Scientist: The target is a bacterial dUMP-forming dCTP deaminase. Where does the 87-residue minibinder sit on it?

Target sequence: MILSDRSIIAALETKRVIIDPLAENAIQPSSVDLRIGNKFRVFRNYSKGLIDVREPLDDLTELLEVDTSGALILHPNEFVLGATVERVSIGADLVGRLEGKSSLGRLGLLIHSTAGFIDPGFSGTITLELSNVANLPIKIYPGMKIGQISFLEMTTEADNPYGSDGLASKYQGQDGPTPSRYQLDI

Starting binder: MSELVREKLAELRRELAEVRSLDELRDLVDKFRNRGRRYSVEGILTEEEYQEFYNEMKALVLEKLREGSGDEDLRAFMKRVFGVILQ

The two are predicted to dock like this:
């Protein structure tokens, strides 16, 4: 079951969900608006034009910090990492679902490559996987509302929430745009 | 065009002369795109100067492609790398 606006408010009040800082007018009928921060990771594409998941991945990106009065220009067919302003903590009985905003999606801006599921027990900022599939550059302003998160009730509490011993939870406690740690899966 | 933009484009022109393949060209574009973006966020270039640099880079790359590529490869490159649809 997806949490409605009143259920989201109740979850925030009981700290079943923590969203900090919560944006003004962020709560929507079935989701909470999230804002993009000022830190991004741009890819270094000098590795002969490919990413080999069997090679070290820790040098694929460089950090770029945009002045809060400035903007990031995302060119057509570019892929960069960003992060939410908000830190989100999710109870052991909920799954978070990250989605873009339809108004931005209609301009060709995608904010995740996959379904955007956020495991029960996760805590940290949410890394955004920004793609421009339009034919024009898109200006991204730090602090703008970039996406939204919904919360789904699970049938039971997770026995092993994200970050528990033995799960190899790669991104627990992350702050800012965090590069891939796929090498931990192999 | 500002003098700083011209200097950065001259640097690009020098490296373009050494490009021998589409893969090398793609890598060079990515290098200079990232470098230009860094200059913009660091305040070394204004947003307008960065956009000017980026547009001129597209023109230089197109010129390079016309010297050594068939029309199909040229159109595919401009679409894939810059999102530009050529007539």
């Amino acid at each position: 079951m997806i949490l409605s606006d009143r259920s989201i408010i109740a979850a925030l009040e009981t700290k079943r969900v923590i969203i900090d800082p919560l944006a003004e007018n962020a709560i929507q009928p079935s989701s909470v608006d999230l804002r993009i921060g000022n830190k991004f990771r741009v890819f270094r594409n000098y590795s002969k034009g490919l990413i080999d998941v069997r090679e070290p991945l820790d040098d694929l990106t460089e950090l770029l910090e945009v002045d809060t009065s400035g903007a990031l220009i995302l060119h057509p067919n570019e892929f960069v990492l960003g992060a939410t302003v908000e830190r989100v903590s999710i109870g052991a009985d909920l799954v978070g679902r990250l989605e873009g905003k339809s108004s931005l999606g209609r301009l060709g801006l995608l904010i995740h490559s996959t379904a955007g599921f956020i495991d029960p027990g996760f805590s940290g900022t949410i890394t955004l996987e920004l793609s421009n599939v339009a034919n024009l550059p898109i200006k991204i302003y730090p602090g703008m509302k970039i996406g939204q998160i919904s919360f789904l009730e699970m049938t039971t509490e997770a026995d092993n929430p994200y970050g528990s011993d033995g799960l190899a939870s790669k991104y627990q406690g992350q702050d800012g745009p965090t590069p891939s740690r796929y090498q931990l899966d192999i | 065009m500002s003098e700083l933009v011209r200097e950065k484009l001259a640097e690009l022109r020098r490296e373009l002369a050494e490009v021998r393949s589409l893969d090398e060209l793609r890598d060079l574009v990515d290098k200079f795109r990232n470098r230009g973006r860094r200059y913009s966020v660091e305040g070394i270039l204004t947003e307008e100067e960065y956009q000017e640099f980026y547009n001129e880079m597209k023109a230089l790359v197109l010129e390079k492609l016309r010297e050594g590529s068939g029309d199909e490869d040229l159109r595919a490159f401009m679409k894939r790398v810059f999102g530009v649809i050529l007539q």

Colleague: Mainly through its second and third helices, it covers a patch of strands and loops with both hydrophobic and charged side chains. All structures and binding outcomes here are computed predictions, not measurements.

Scientist: What does Arg33His do, in the binder's second helix?

Colleague: It performs about like the start in silico. Histidine still rests against target His75 but loses arginine's salt bridge to target Glu78, so that bridge seems dispensable here. The start remains the current lead.

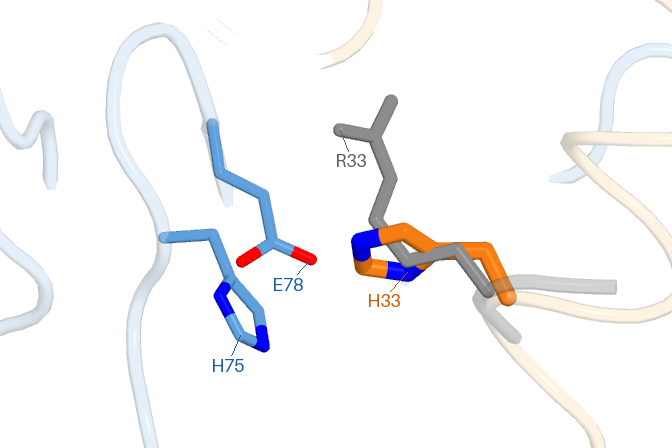
Arg33His beside target His75 and Glu78, with the old side chain gray, the new one orange and target residues blue. Throughout, dashed lines are the polar contacts of just the one model drawn; the text follows the consensus of the predictions, so the two can differ.

Scientist: And Asp30Thr, a turn earlier?

Colleague: The predicted result is a tie, so it is not kept. Aspartate hydrogen-bonds to target Asn45, whereas threonine only grazes target Phe43, and binder Lys31 leaves target Tyr46. Those losses apparently cost little.

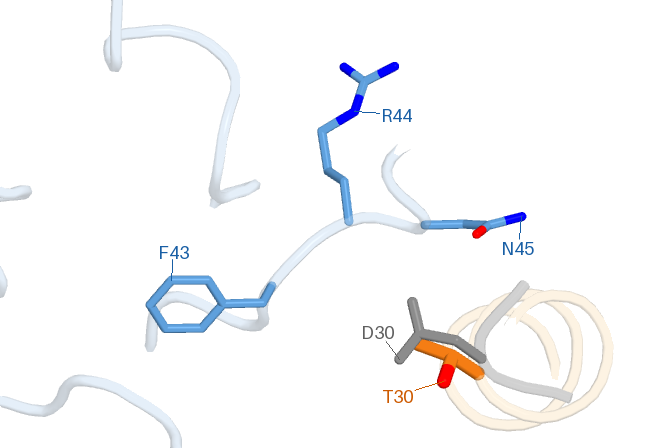
Asp30Thr with target Phe43, Arg44 and Asn45.

Scientist: What about Tyr54Glu, in the third helix?

Colleague: This variant is level with the start in silico, and tyrosine stays. The ring lies against target His75, which glutamate hardly reaches. Other contacts with target Asn45, His75 and Asn77 also go, so the contacts don't explain the tie.

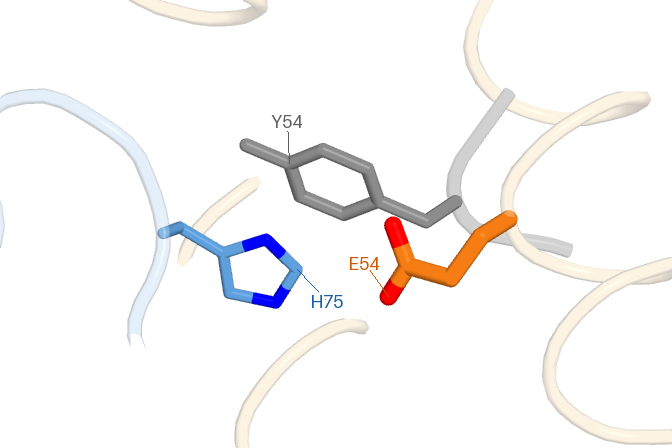
Tyr54Glu with target His75.

Scientist: How does Gln51Phe fare, in the same helix?

Colleague: It outperforms the start by a wide margin in silico and becomes the current lead. Glutamine touches target Ile73, while phenylalanine spans both Ile73 and Pro137. An aromatic ring probably suits these nonpolar side chains better than a polar amide does. Among other shifts, binder Arg37 also gains contact with target Ile73.

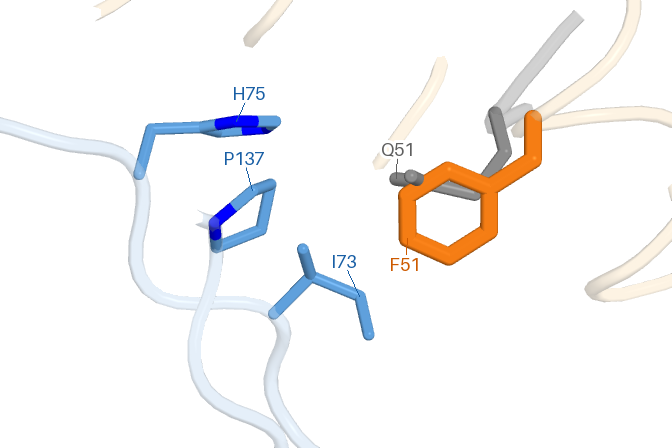
Gln51Phe with target Ile73, His75 and Pro137.

Scientist: With Phe51 carried forward, what does Tyr50Ile do next door?

Colleague: It underperforms the current lead badly in silico. Tyrosine touches target Ile73 and His75 and hydrogen-bonds to the latter, a bond isoleucine's side chain cannot make. That may be the cause, but the variant cannot be placed reliably on the target.

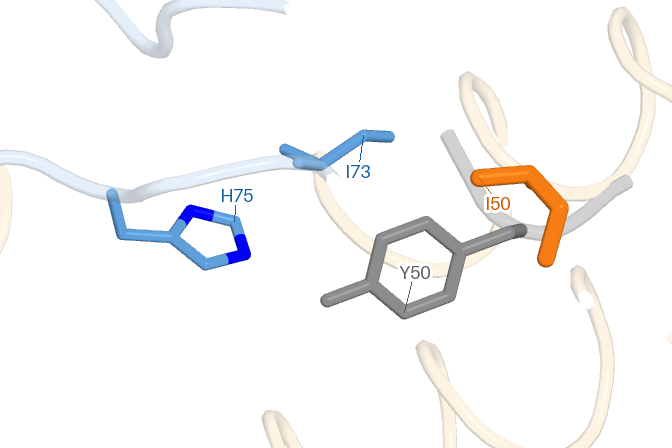
Tyr50Ile with target Ile73 and His75.

Scientist: And Ile85Asp, in the loop near the binder's end?

Colleague: The prediction hardly moves, so isoleucine stays. Either residue merely brushes target Asn135, suggesting that this position contributes little.

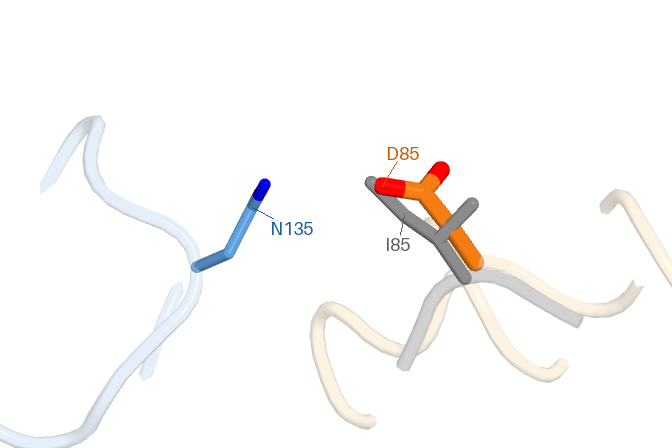
Ile85Asp with target Asn135.

Scientist: What happens with Asp27Tyr, in the second helix?

Colleague: It roughly matches the current lead in silico and is set aside. Both residues lean on target Tyr46, and binder Tyr50 loses touch with target Ile73. The added ring brings no evident net gain.

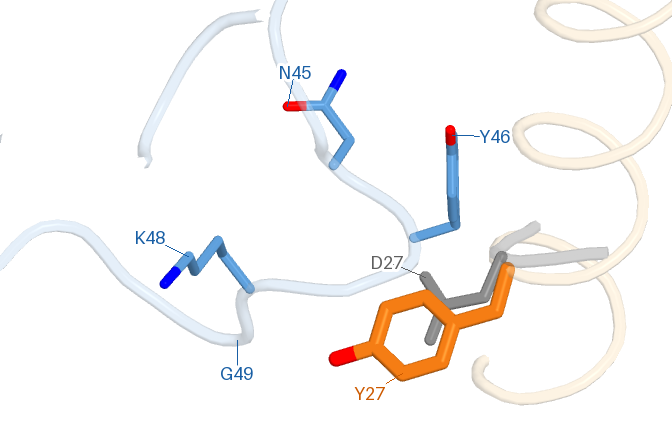
Asp27Tyr with target Asn45, Tyr46, Lys48 and Gly49.

Scientist: What about Arg37Glu, further along that helix?

Colleague: In silico, it underperforms heavily. Arginine lies across target Val42, Leu64 and Ile73, hydrogen-bonds to the Ile73 backbone and forms a salt bridge with target Glu78. Glutamate only skims Leu64, and binder Val41 loses its contact there. The shorter, negative side chain probably gives up packing while repelling Glu78.

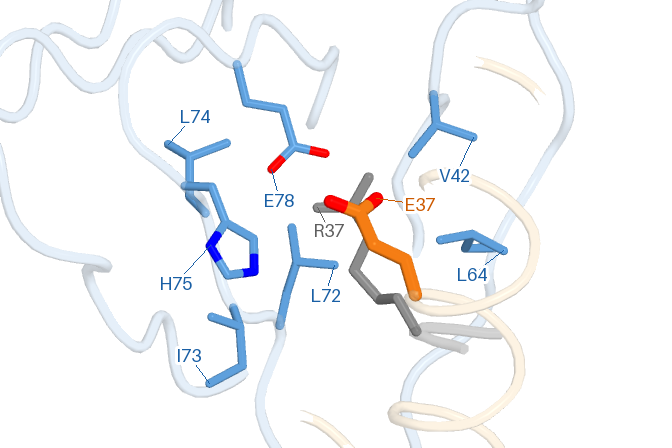
Arg37Glu with target residues including Val42, Leu64, Ile73 and Glu78.

Scientist: And Lys31Glu, also in the second helix?

Colleague: That variant underperforms the current lead in silico. Both side chains contact target Tyr46, and binder Lys79 even gains a backbone hydrogen bond to target Asn77. The charge reversal may matter, but the contacts leave the drop unexplained.

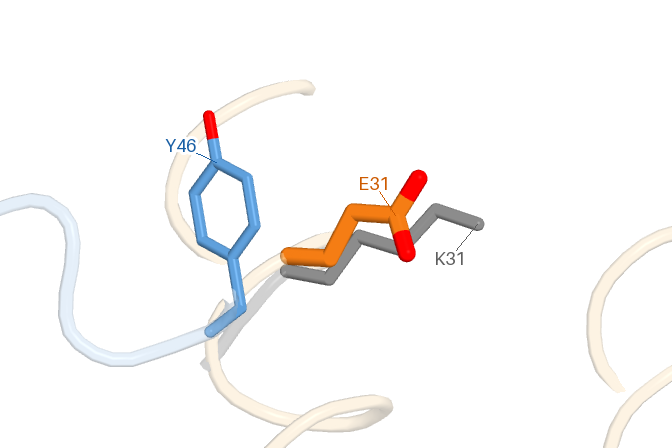
Lys31Glu with target Tyr46.

Scientist: What does Arg33Gly do?

Colleague: It underperforms sharply in silico. Arginine rests on target His75, while glycine holds no lasting contact. Binder Asp30 and Arg37 also lose their contacts with target Tyr46 and Ile73, respectively. Lost packing and glycine's tendency to loosen helices could both contribute.

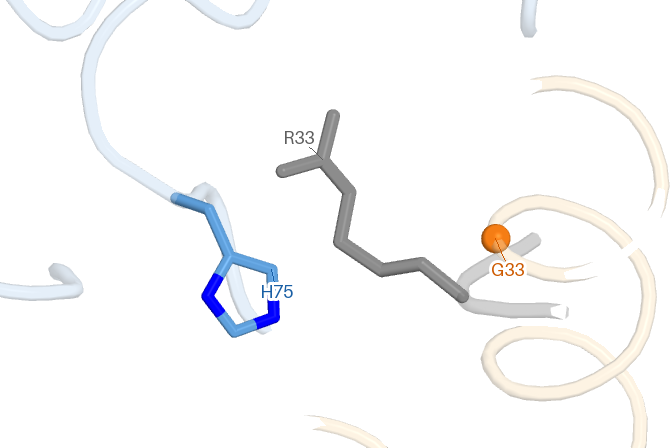
Arg33Gly with target His75.

Scientist: How about Tyr54Ser, in the third helix?

Colleague: By a large margin, it underperforms in silico. Tyrosine presses against target His75 and hydrogen-bonds to it; with serine, no dependable binding arrangement is predicted. Serine may be too short. The longer glutamate is tolerated, though in the starting design, so the two are not directly comparable.

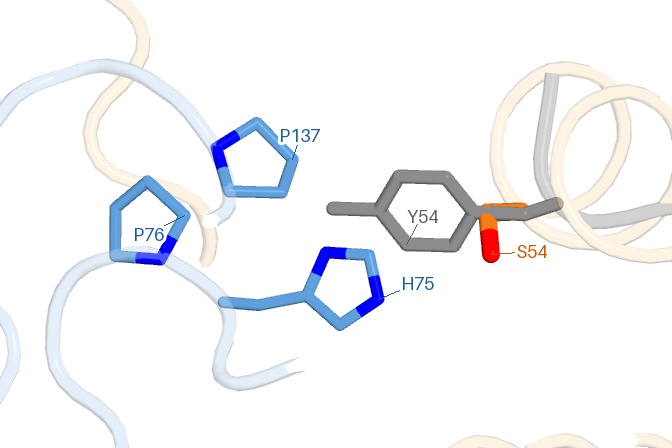
Tyr54Ser with target His75, Pro76 and Pro137.

Scientist: And Arg33Tyr?

Colleague: It greatly underperforms the current lead in silico. Tyrosine trades target His75 for target Tyr46 and Glu78, hydrogen-bonding to the latter. Meanwhile, binder Asp27 and Lys31 lose Tyr46, and binder Arg37 loses target Ile73. Touching His75 may be what counts: histidine, tolerated in the starting design, does so, while glycine and tyrosine do not.

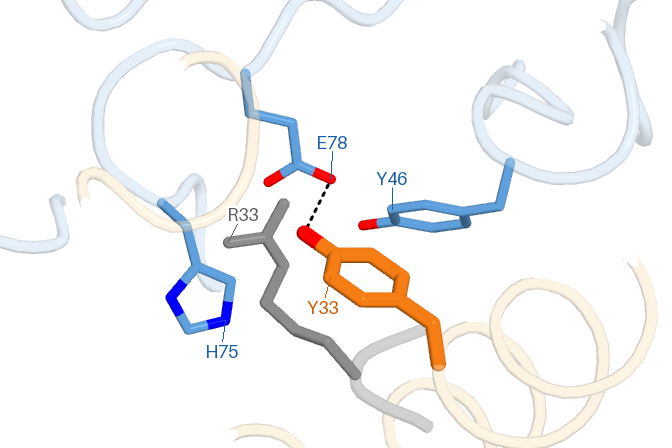
Arg33Tyr with target Tyr46, His75 and Glu78.

Scientist: What comes of Asp27Glu?

Colleague: It is on a par with the current lead in silico, so aspartate stays. The longer acid keeps the contact with target Tyr46, as tyrosine does, suggesting a permissive position.

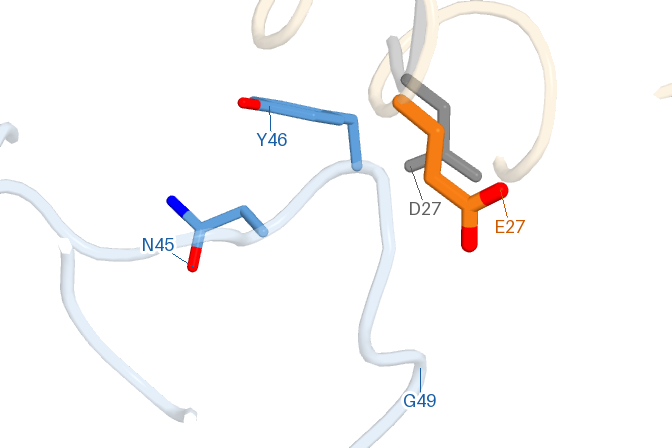
Asp27Glu with target Asn45, Tyr46 and Gly49.

Scientist: What about Arg38Leu, in the second helix?

Colleague: This mutation underperforms severely in silico. Leucine keeps the contact with target Leu64 but loses arginine's salt bridge to target Glu62 and hydrogen bond to the target's Leu63 backbone. Nonpolar contact alone seems insufficient here.

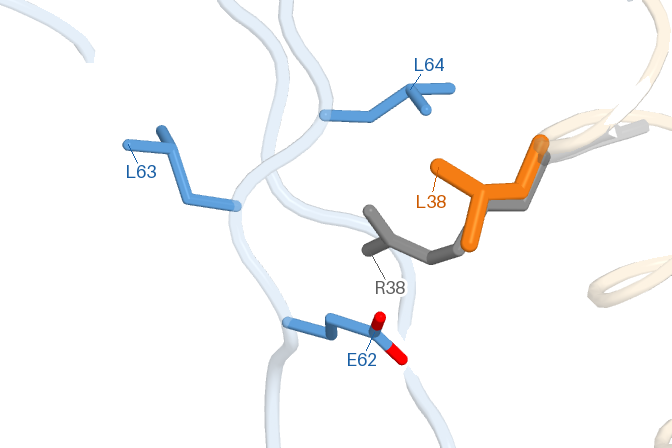
Arg38Leu with target Glu62, Leu63 and Leu64.

Scientist: And Asp30Val, in the same helix?

Colleague: It outperforms the current lead in silico and replaces it. Aspartate touches target Tyr46 in this background, whereas valine settles against target Asn45, and binder Arg33 regains its salt bridge with target Glu78. A small nonpolar side chain may fit best. Threonine, similarly shaped but polar, gives no gain, although that variant lacks Phe51.

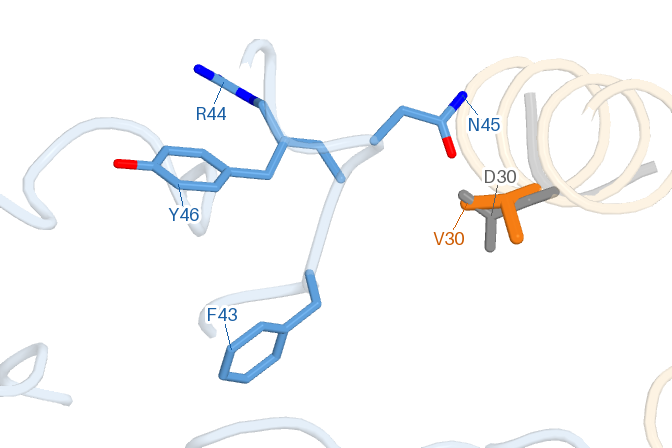
Asp30Val with target Phe43, Arg44, Asn45 and Tyr46.

Scientist: Which design is best overall?

Colleague: The one carrying Gln51Phe and Asp30Val. It far outperforms the start in silico, and its interface is predicted with confidence.

Its sequence: MSELVREKLAELRRELAEVRSLDELRDLVVKFRNRGRRYSVEGILTEEEYFEFYNEMKALVLEKLREGSGDEDLRAFMKRVFGVILQ

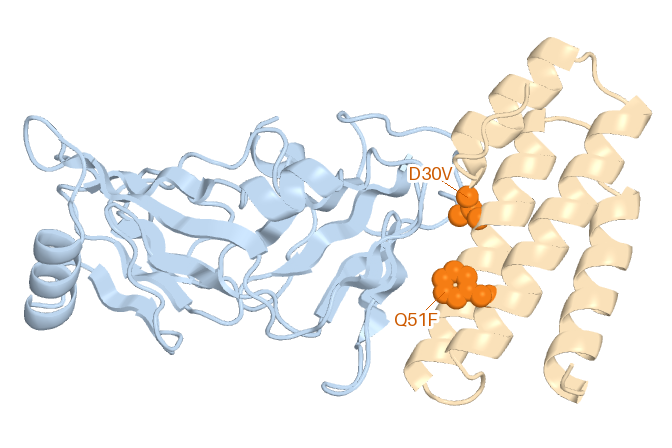
The final complex, with the target pale blue, the binder pale orange, and binder Val30 and Phe51 as orange spheres.

Scientist: So what does this target want from a binder?

Colleague: On the binder's third helix, the predictions favor phenylalanine at 51 over target Ile73 and Pro137, and tyrosines at 50 and 54 that touch and hydrogen-bond to target His75. On the second, they favor arginines at 37 and 38, which pair with target Glu78 and Glu62 and bond to the target's backbone. They also prefer a side chain at 33 that reaches His75, such as arginine, and a small nonpolar one, valine, at 30.

Binder positions 27 and 85 appear tolerant. The changes predicted to hurt are acids at 31 or 37, leucine at 38, glycine or tyrosine at 33, and shrinking Tyr50 to isoleucine or Tyr54 to serine.